Designing an antibody Fv against a DUF2508 family protein

The target is a DUF2508 family protein from Bacillaceae: MLLNHQELHEFEYVLKKEMEELRFDLEDHRIDAIVKSVLEERYQIIYRLFCRFAKPCDCRRYLRQKQRN

The starting Fv, numbered sequentially along each chain, is: VH: EVKLVESGGGLVQPGGSLKLSCATSGFTFSEYFMYWVRQNSEKRLEWVAFIKDDGSIIFYADIVKGRFTISRDNAKNTLYLQMSRLKSEDTAMYYCTRAEIRQSRSGGLTTVHVDWGQGTLVTVSA VL: DIQMTQTTSSLSASLGDRVTISCRASQDIYNYLNWYQQKPDGTVKLLIFYTDDLESGVPSRFSGSGSGTDYSLTISNLEQEDIATYFCQQTKSISVTFGGGTKLEIL

Predicted starting complex, target first:
């Protein structure tokens, strides 16, 4: 499925918002370690999708290092 | 009615292998996290392995890493535990548990074991 | 690993009594503390999650409390069906750990 320029811009925006919300949750001490592992996996999936379309500078901005278990 | 039925336990010599199964029914298996938890003769409970609903995340207790493999077949609603290089310390009742994430009234998120099977006994003895 | 200690391994009480079971963690677990009940037949069920949240269908005579490293389960108005072993569990870490259990007996 192909996206036009405006659709791609909105899609990129939605992915940024989701990653920002996940970052907030991943730093929340009220979330247990298993749940954080699940959220981290979701973040990485969304991040890889985002980087298929995003500029390199934006990819660096949202990069997360893998957390130890 | 949720059912978790473990099988495949038995008597095995040190260094041997067993494969445990947990047949499930009464819920949508593919939507739930699963654990294996064991209870030794002193009645101490110890987690063994965890697997996410789609199988994408797996964790093992340090004492079983490299020897045990958790897997699931979502088409068959079955959880597995392949055990190799068994030791006397692995002697226990092995429980299959259905796990969920609970949200507390304060907004915290925690993982719980909401359903437990009856267990299958593994005895490792010379 | 976070060590979970239930110093009382066995507790005897009478019907109608109020009992308290203690659980201590080797480090702060930030209220990531669950309680499970194991009946004599081996059946296990969740009672309380996140320190003090009561699981659906669990009688209100069960309650939990604590913070930091010190947690407790209280059973008021003890009934015959409460004969069981009670386990605490921390979930702060990936390596979830259980206390050694407290066996409750009715005199």
């Amino acid at each position: 499925m192909l996206l036009n320029h405006q659709e791609l811009h909105e899609f990129e925006y939605v992915l940024k918002k989701e990653m920002e919300e996940l970052r907030f949750d991943l730093e929340d001490h009220r979330i247990d370690a298993i749940v954080k592992s699940v959220l981290e996996e979701r973040y990485q999936i969304i991040y890889r999708l985002f980087c298929r379309f995003a500029k390199p500078c934006d990819c660096r901005r949202y990069l997360r290092q893998k957390q130890r278990n | 009615e949720v059912k978790l039925v473990e099988s495949g336990g038995g008597l095995v010599q040190p260094g041997g292998s067993l494969k445990l199964s947990c047949a499930t029914s009464g819920f949508t298996f593919s939507e739930y996290f699963m654990y294996w938890v064991r209870q030794n003769s002193e009645k101490r409970l110890e987690w063994v392995a965890f697997i996410k609903d789609d199988g994408s995340i797996i964790f093992y207790a340090d004492i079983v890493k490299g020897r045990f493999t958790i897997s699931r077949d979502n088409a068959k609603n079955t959880l597995y535990l392949q055990m190799s290089r068994l030791k006397s310390e692995d002697t226990a009742m092995y429980y299959c548990t259905r796990a969920e994430i609970r949200q507390s009234r304060s907004g915290g998120l925690t993982t719980v074991h909401v359903d437990w099977g009856q267990g299958t006994l593994v005895t490792v003895s010379a | 690993d976070i060590q979970m200690t239930q110093t009382t391994s066995s507790l005897s009480a009478s019907l109608g009594d109020r009992v308290t079971i203690s659980c201590r963690a080797s480090q702060d677990i930030y209220n990531y503390l669950n309680w499970y009940q194991q009946k004599p037949d081996g059946t296990v069920k969740l009672l309380i999650f996140y320190t003090d949240d009561l699981e659906s269908g669990v009688p209100s005579r069960f309650s939990g409390s604590g913070s930091g490293t010190d947690y407790s389960l209280t059973i008021s108005n003890l009934e015959q069906e409460d004969i069981a072993t009670y386990f605490c569990q921390q979930t702060k870490s990936i390596s979830v750990t259980f206390g050694g259990g407290t066996k409750l007996e009715i005199l």

All structures and binding outcomes here are computed predictions, not laboratory measurements.

1. Problem: Heavy-chain p.Phe33Leu and p.Ile101Met replace residues that rest against target Val38 and Val35, respectively. What is the net effect on predicted binding relative to the starting Fv, the current lead? Solution: A net loss. The variant has no reliable placement on the target, so its contacts cannot explain the decline.

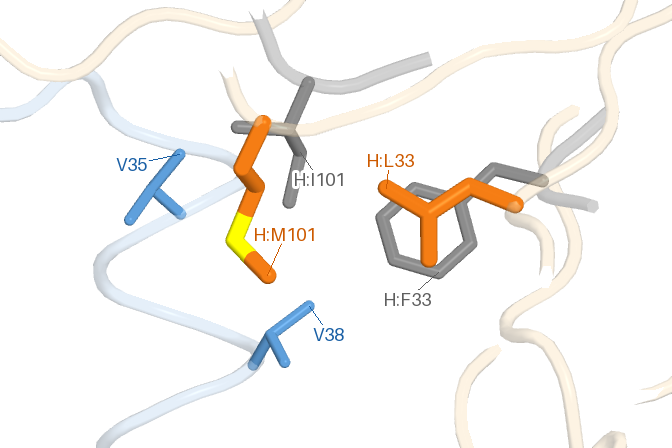
Heavy-chain p.Phe33Leu and p.Ile101Met, with old side chains in gray, new ones in orange, and target Val35 and Val38 in blue. These views use one predicted model apiece and draw its polar contacts as dashes; the text follows the consensus of the predictions, so the two can differ.

2. Problem: Heavy-chain p.Phe33Val removes the ring lying on target Val38, and light-chain p.Ile94Val shortens a side chain touching target Ala33 and Ile34. Would the pair be worth keeping? Solution: No, predicted binding declines. The new contacts are uncertain, but both edits remove nonpolar bulk, which may loosen the fit.

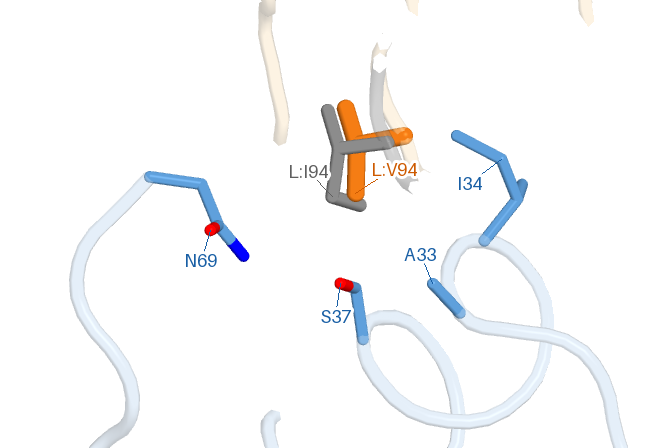
Light-chain p.Ile94Val with target Ala33, Ile34, Ser37 and Asn69.

3. Problem: Heavy-chain p.Lys52Ser replaces a lysine that touches target Val38 and forms a salt bridge with Glu41. Light-chain p.Ile94Thr makes the contact with target Ala33 and Ile34 more polar. Would you keep this design or drop it? Solution: Drop it; modelled binding suffers. No dependable pose emerges, though serine cannot form the salt bridge, which may contribute.

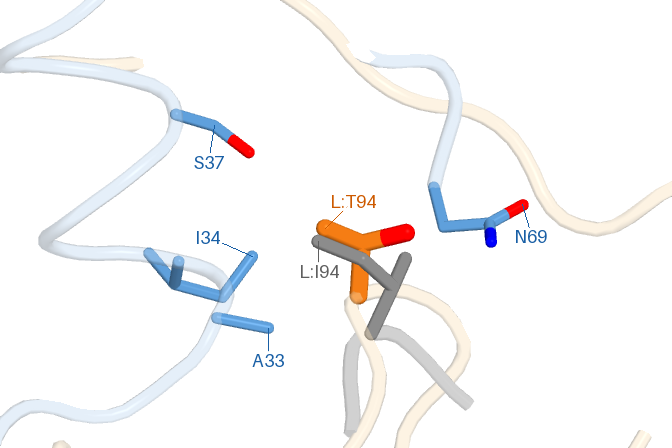
Light-chain p.Ile94Thr with target Ala33, Ile34, Ser37 and Asn69.

4. Problem: Heavy-chain p.Lys52Leu removes the charged partner of target Glu41, while heavy-chain p.Ser106Trp enlarges a residue whose backbone hydrogen-bonds to target Arg30. Is the prediction better, worse or a tie? Solution: Worse. The bound arrangement is unclear, and either the missing charge or the bulky tryptophan could be responsible.

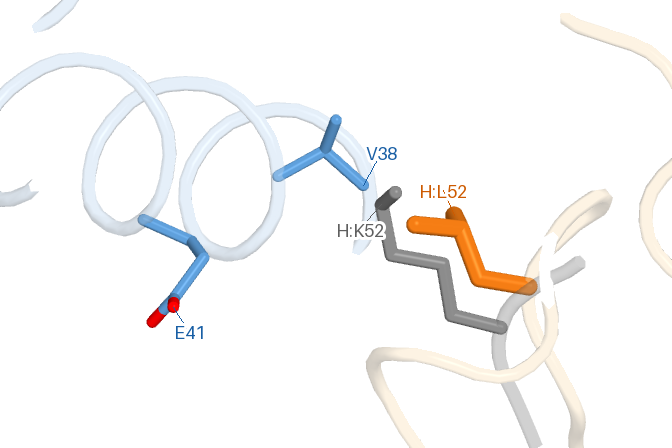
Heavy-chain p.Lys52Leu with target Val38 and Glu41.

5. Problem: This design combines heavy-chain p.Phe50Met and p.Leu109Ile. The phenylalanine sits against target Ile34. The leucine, in CDR-H3, touches target Ile31 and Val35 and makes backbone-to-backbone hydrogen bonds with Arg30 and Asp32. Is the variant expected to bind more or less avidly than the current lead? Solution: Less avidly. Its pose is unresolved, but both replacements remain hydrophobic, suggesting that shape matters at one or both sites.

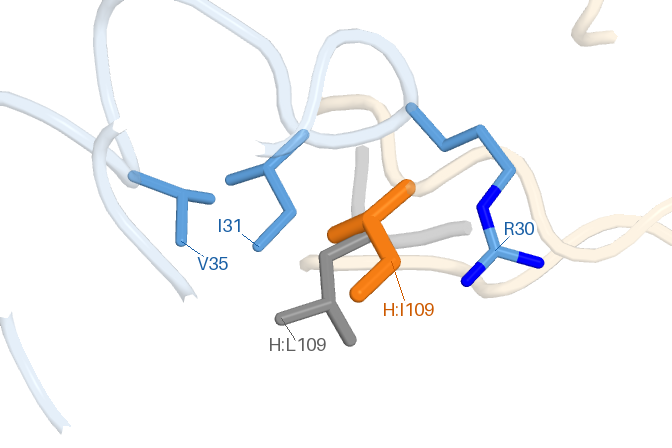
Heavy-chain p.Leu109Ile with target Arg30, Ile31 and Val35.

6. Problem: Heavy-chain p.Phe59Ala removes a CDR-H2 ring that meets target Ile34, Ser37 and Asn69. Light-chain p.Tyr50Pro replaces a tyrosine that only grazes target Arg30. Does this weaken or strengthen the modelled association? Solution: It weakens it. There is no trustworthy pose, but alanine could leave a gap and proline could distort CDR-L2.

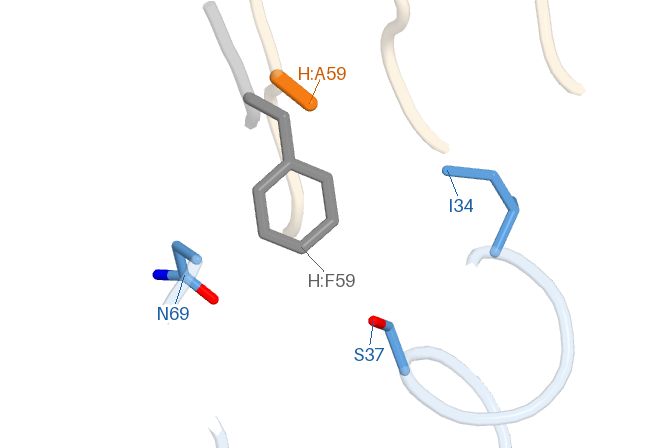
Heavy-chain p.Phe59Ala with target Ile34, Ser37 and Asn69.

7. Problem: Heavy-chain p.Phe59Val swaps that same ring for a short branched side chain, and light-chain p.Tyr50Trp enlarges the residue beside target Arg30. What is the net effect? Solution: A net loss in predicted binding. The contacts cannot be read with confidence. Valine may lack the ring's reach, or tryptophan may crowd its neighbours.

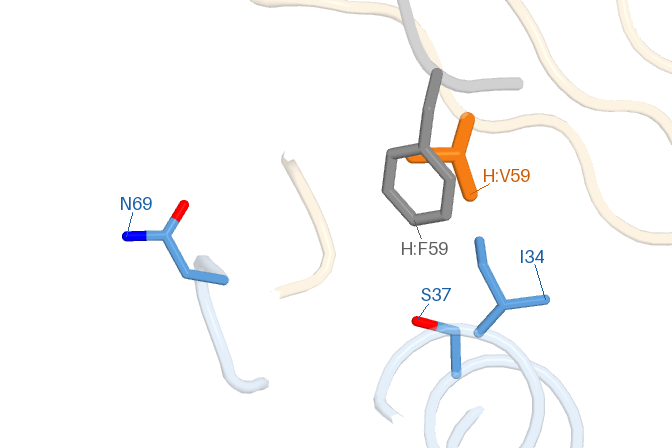
Heavy-chain p.Phe59Val with target Ile34, Ser37 and Asn69.

8. Problem: Heavy-chain p.Phe59Tyr adds a hydroxyl to the ring on target Ile34, Ser37 and Asn69. Heavy-chain p.Gly107Asp adds an acid where glycine skims target Arg30. Are they worth adopting? Solution: Not especially; computed binding barely changes, and the current lead stays. Tyrosine preserves the ring's contacts, which may be why it is tolerated, and adds a hydrogen bond to target Ser37. The aspartate remains at the fringe of target Arg30.

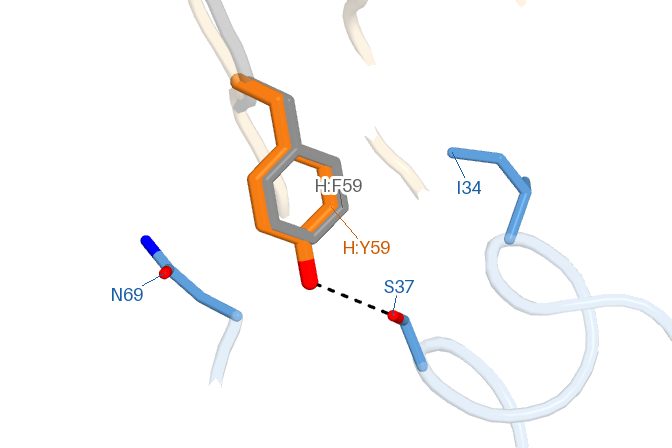
Heavy-chain p.Phe59Tyr with target Ile34, Ser37 and Asn69.

9. Problem: Heavy-chain p.Phe59Thr takes the ring off target Ile34, Ser37 and Asn69, and heavy-chain p.Leu109Gly removes the side chain covering target Ile31 and Val35. Keep or drop? Solution: Drop it; predicted binding suffers. The variant finds no convincing pose. Lost nonpolar surface and a floppier CDR-H3 are both plausible causes.

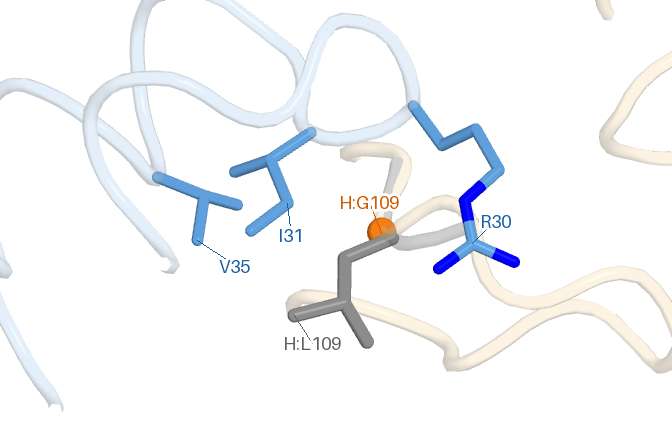
Heavy-chain p.Leu109Gly, laid onto the earlier design's pose, with target Arg30, Ile31 and Val35.

10. Problem: Heavy-chain p.Phe59Ser puts a small polar residue in place of the ring on target Ile34, while light-chain p.Tyr50His alters the faint contact with target Arg30. Better, worse or a tie? Solution: Worse, by prediction. The pose is uncertain, but the result fits a preference for an aromatic ring at heavy-chain position 59, although the histidine could also contribute.

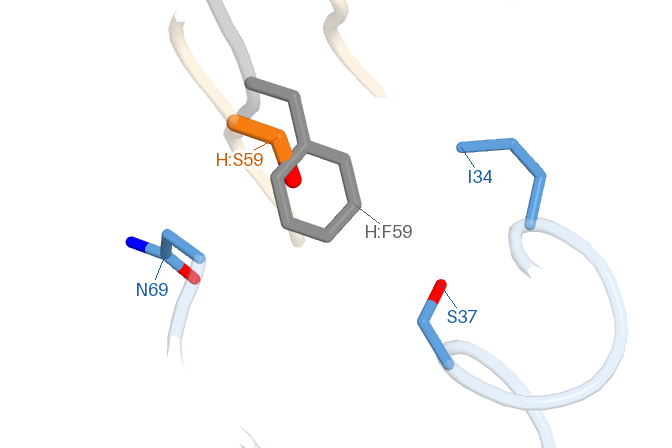
Heavy-chain p.Phe59Ser with target Ile34, Ser37 and Asn69.

11. Problem: Heavy-chain p.Gly107Trp enlarges a residue that hardly reaches target Arg30. Light-chain p.Thr91Lys adds a positive charge where threonine brushes target Asp32 and Ala33. Is the variant expected to bind more or less avidly? Solution: About equally, so neither edit is kept. Lysine might seem a natural partner for target Asp32, but no reliable pose supports that pairing or explains the tie.

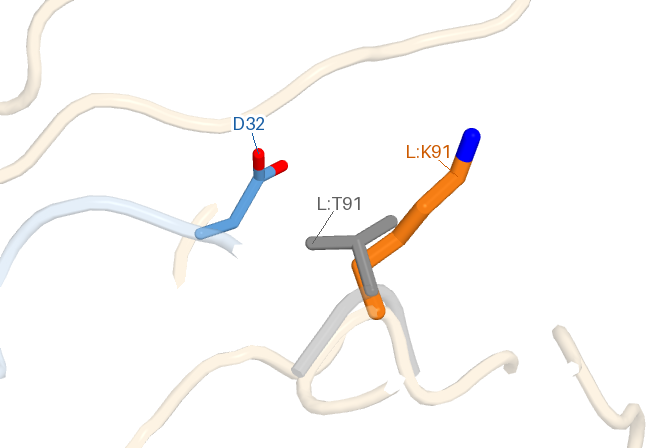
Light-chain p.Thr91Lys with target Asp32.

12. Problem: Heavy-chain p.Leu109Asp replaces the leucine on target Ile31 and Val35, and light-chain p.Tyr50Asp replaces the tyrosine at the edge of target Arg30. Do these acids weaken or strengthen the predicted association? Solution: They weaken it. With the placement in doubt, the contacts cannot show which edit is at fault.

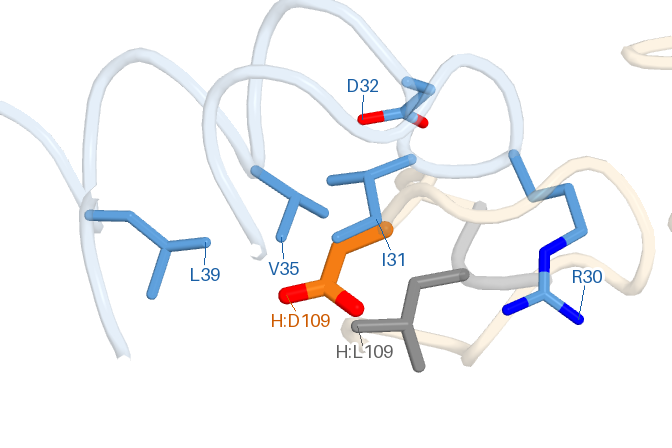
Heavy-chain p.Leu109Asp, laid onto the earlier design's pose, with target Arg30, Ile31, Asp32, Val35 and Leu39.

13. Problem: Heavy-chain p.Leu109Asp, again over target Ile31 and Val35, is paired with light-chain p.Tyr32Leu. This CDR-L1 tyrosine lies along target Arg30, Ile31 and Asp32 and hydrogen-bonds to the backbone from His29 to Ile31. What is the net effect? Solution: A large gain in predicted binding, and this design becomes the current lead. Light-chain Leu32 touches target Ile31 and Asp32, while heavy-chain Asp109 keeps its predecessor's backbone bonds and packing partners. Light-chain Tyr30 and Thr91 now settle against target His29 and Asp32, respectively. Heavy-chain Asp54 no longer sits near the like charge of target Glu41, and heavy-chain Thr110 loses its hydrogen bond to target Asp32. The smaller light-chain residue may let the target loop seat better, although neither edit is tested alone.

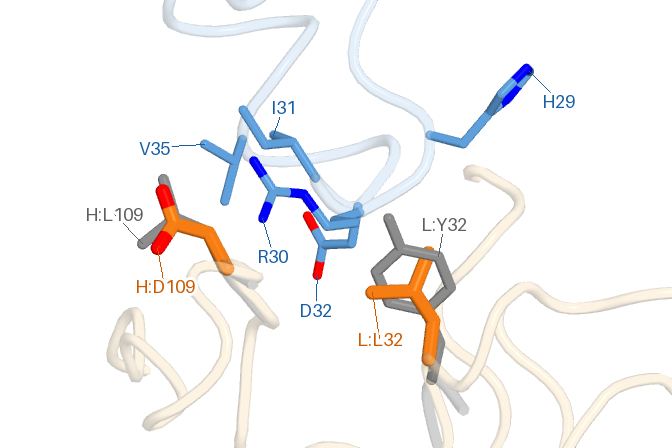
Light-chain p.Tyr32Leu and heavy-chain p.Leu109Asp with target His29, Arg30, Ile31, Asp32 and Val35.

14. Problem: Heavy-chain p.Tyr35Trp enlarges a CDR-H1 ring that just reaches target Ile34, and heavy-chain p.Asp109Leu restores leucine where aspartate meets target Ile31 and Val35. Would these be worth keeping? Solution: Yes, modelled binding improves, making this the current lead. Heavy-chain Trp35 now presses on target Ile34, while heavy-chain Phe33 gives up its contact there. Heavy-chain Leu109 retains the aspartate's contacts. The larger ring may fill space better, and leucine should suit these nonpolar neighbours, but their contributions cannot be separated.

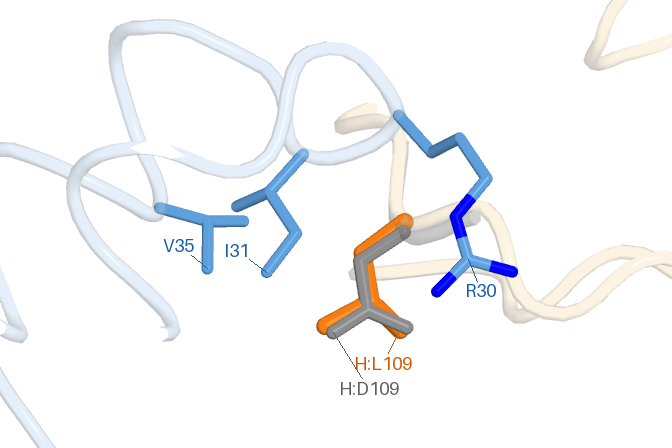
Heavy-chain p.Asp109Leu with target Arg30, Ile31 and Val35.

15. Problem: Light-chain p.Tyr30Arg replaces the ring against target His29, and light-chain p.Ser93Gly trims a residue grazing target Ala33. Keep or drop? Solution: Either way; predicted binding hardly shifts, and the current lead stands. Arginine still touches target His29 and hydrogen-bonds to its backbone, but approaches the positive charge of target Lys36. Light-chain Thr91 also loses a hydrogen bond to target Asp32, so gains and losses may cancel.

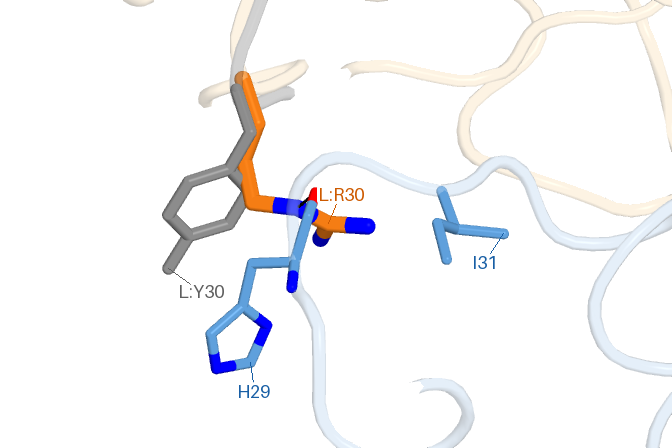
Light-chain p.Tyr30Arg with target His29 and Ile31.

16. Problem: Heavy-chain p.Phe33Tyr adds a hydroxyl to the ring on target Val38, and light-chain p.Tyr30Glu turns the neighbour of target His29 into an acid. Better, worse or a tie? Solution: A predicted tie, so neither edit is carried forward. The new tyrosine maintains the contact with target Val38, and glutamate both touches and hydrogen-bonds to target His29. Light-chain position 30 appears to tolerate either charge.

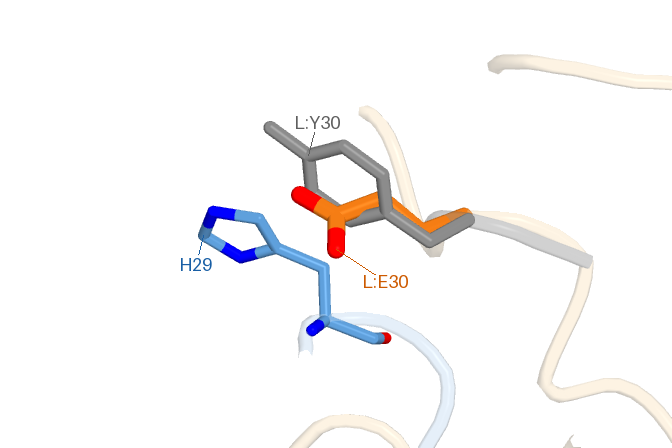
Light-chain p.Tyr30Glu with target His29.

17. Problem: Heavy-chain p.Phe59Ser removes the ring now lying on target Ile34 and Ser37, while light-chain p.Ser93Phe adds one where serine skims target Ala33. Is the variant expected to bind more or less avidly? Solution: Far less avidly. Heavy-chain Ser59 makes no consistent contact with the target. Light-chain Phe93 reaches target Asn69, heavy-chain Phe33 regains target Ile34, and light-chain Thr91 loses its hydrogen bond to target Asp32. The missing heavy-chain ring is the likeliest cause, since every design lacking it fares worse.

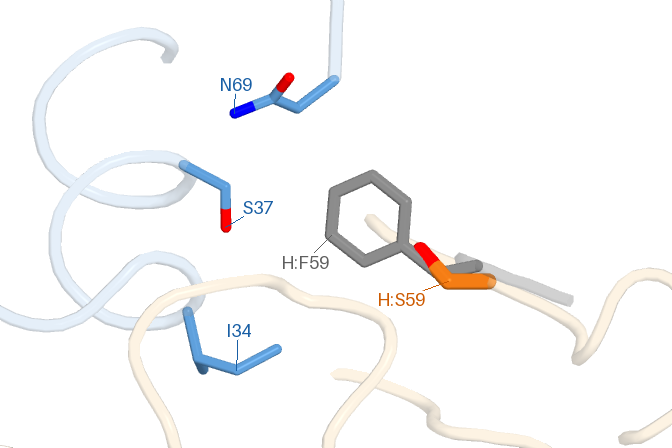
Heavy-chain p.Phe59Ser with target Ile34, Ser37 and Asn69.

18. Problem: Heavy-chain p.Ser56Asp replaces a hydrogen-bond partner of target Glu41, and heavy-chain p.Gly108Tyr enlarges a glycine that brushes target Arg30. Does this weaken or strengthen the computed association? Solution: It weakens it greatly. The aspartate has no stable target contact. The new tyrosine and light-chain Tyr30 lean on target Arg30, and heavy-chain Thr110 regains its bond to target Asp32. However, heavy-chain Ser106 and Leu109 lose their backbone bonds to target Arg30, and the leucine leaves target Ile31. Repulsion from target Glu41, a displaced CDR-H3, or both could explain the loss.

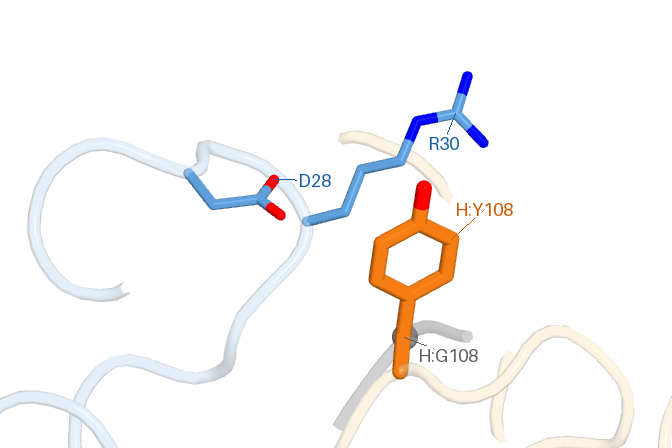
Heavy-chain p.Gly108Tyr with target Asp28 and Arg30.

The best overall is design 14, which differs from the start by heavy-chain p.Tyr35Trp and light-chain p.Tyr32Leu. It is predicted to bind far better than the starting Fv, with moderate confidence in the modelled interface.

Its sequence is: VH: EVKLVESGGGLVQPGGSLKLSCATSGFTFSEYFMWWVRQNSEKRLEWVAFIKDDGSIIFYADIVKGRFTISRDNAKNTLYLQMSRLKSEDTAMYYCTRAEIRQSRSGGLTTVHVDWGQGTLVTVSA VL: DIQMTQTTSSLSASLGDRVTISCRASQDIYNLLNWYQQKPDGTVKLLIFYTDDLESGVPSRFSGSGSGTDYSLTISNLEQEDIATYFCQQTKSISVTFGGGTKLEIL

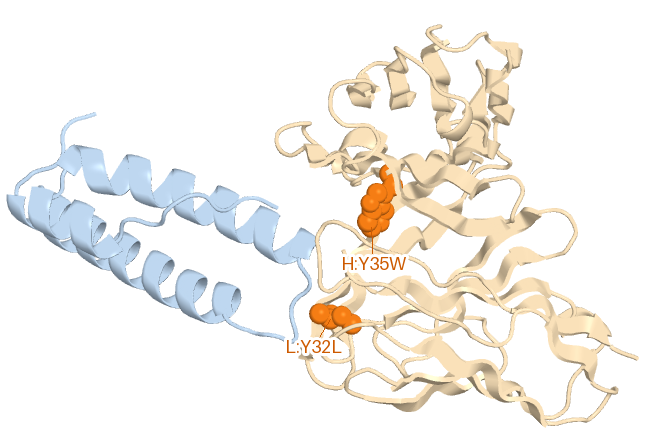
The whole final complex, with the target in pale blue, the binder in pale orange, and side chains that differ from the start as orange spheres.

The predictions favor nonpolar cover for the target's helix. Heavy-chain Trp35, Phe50 and Phe59 and light-chain Ile94 surround target Ile34, heavy-chain Ile101 and Leu109 meet target Val35, and heavy-chain Phe33 and Ile57 cover target Val38. The most consistent preference is for an aromatic ring, phenylalanine or tyrosine, at heavy-chain position 59. Target Glu41 appears best served by a positive charge and a neutral hydrogen-bond donor, here heavy-chain Lys52 and Ser56.

At the target loop from His29 to Asp32, the favored arrangement has leucine at light-chain position 32 and hydrogen bonds from heavy-chain Ser106, Leu109 and Thr111 and light-chain Thr91, largely through their backbones. Light-chain position 30 is more permissive. Because the edits come in pairs, advice on single positions remains an inference. Within that limit, the predictions argue against shrinking the hydrophobic side chains on the helix, removing the lysine or adding an acid beside target Glu41, and disturbing the backbone pairing between CDR-H3 and the target loop.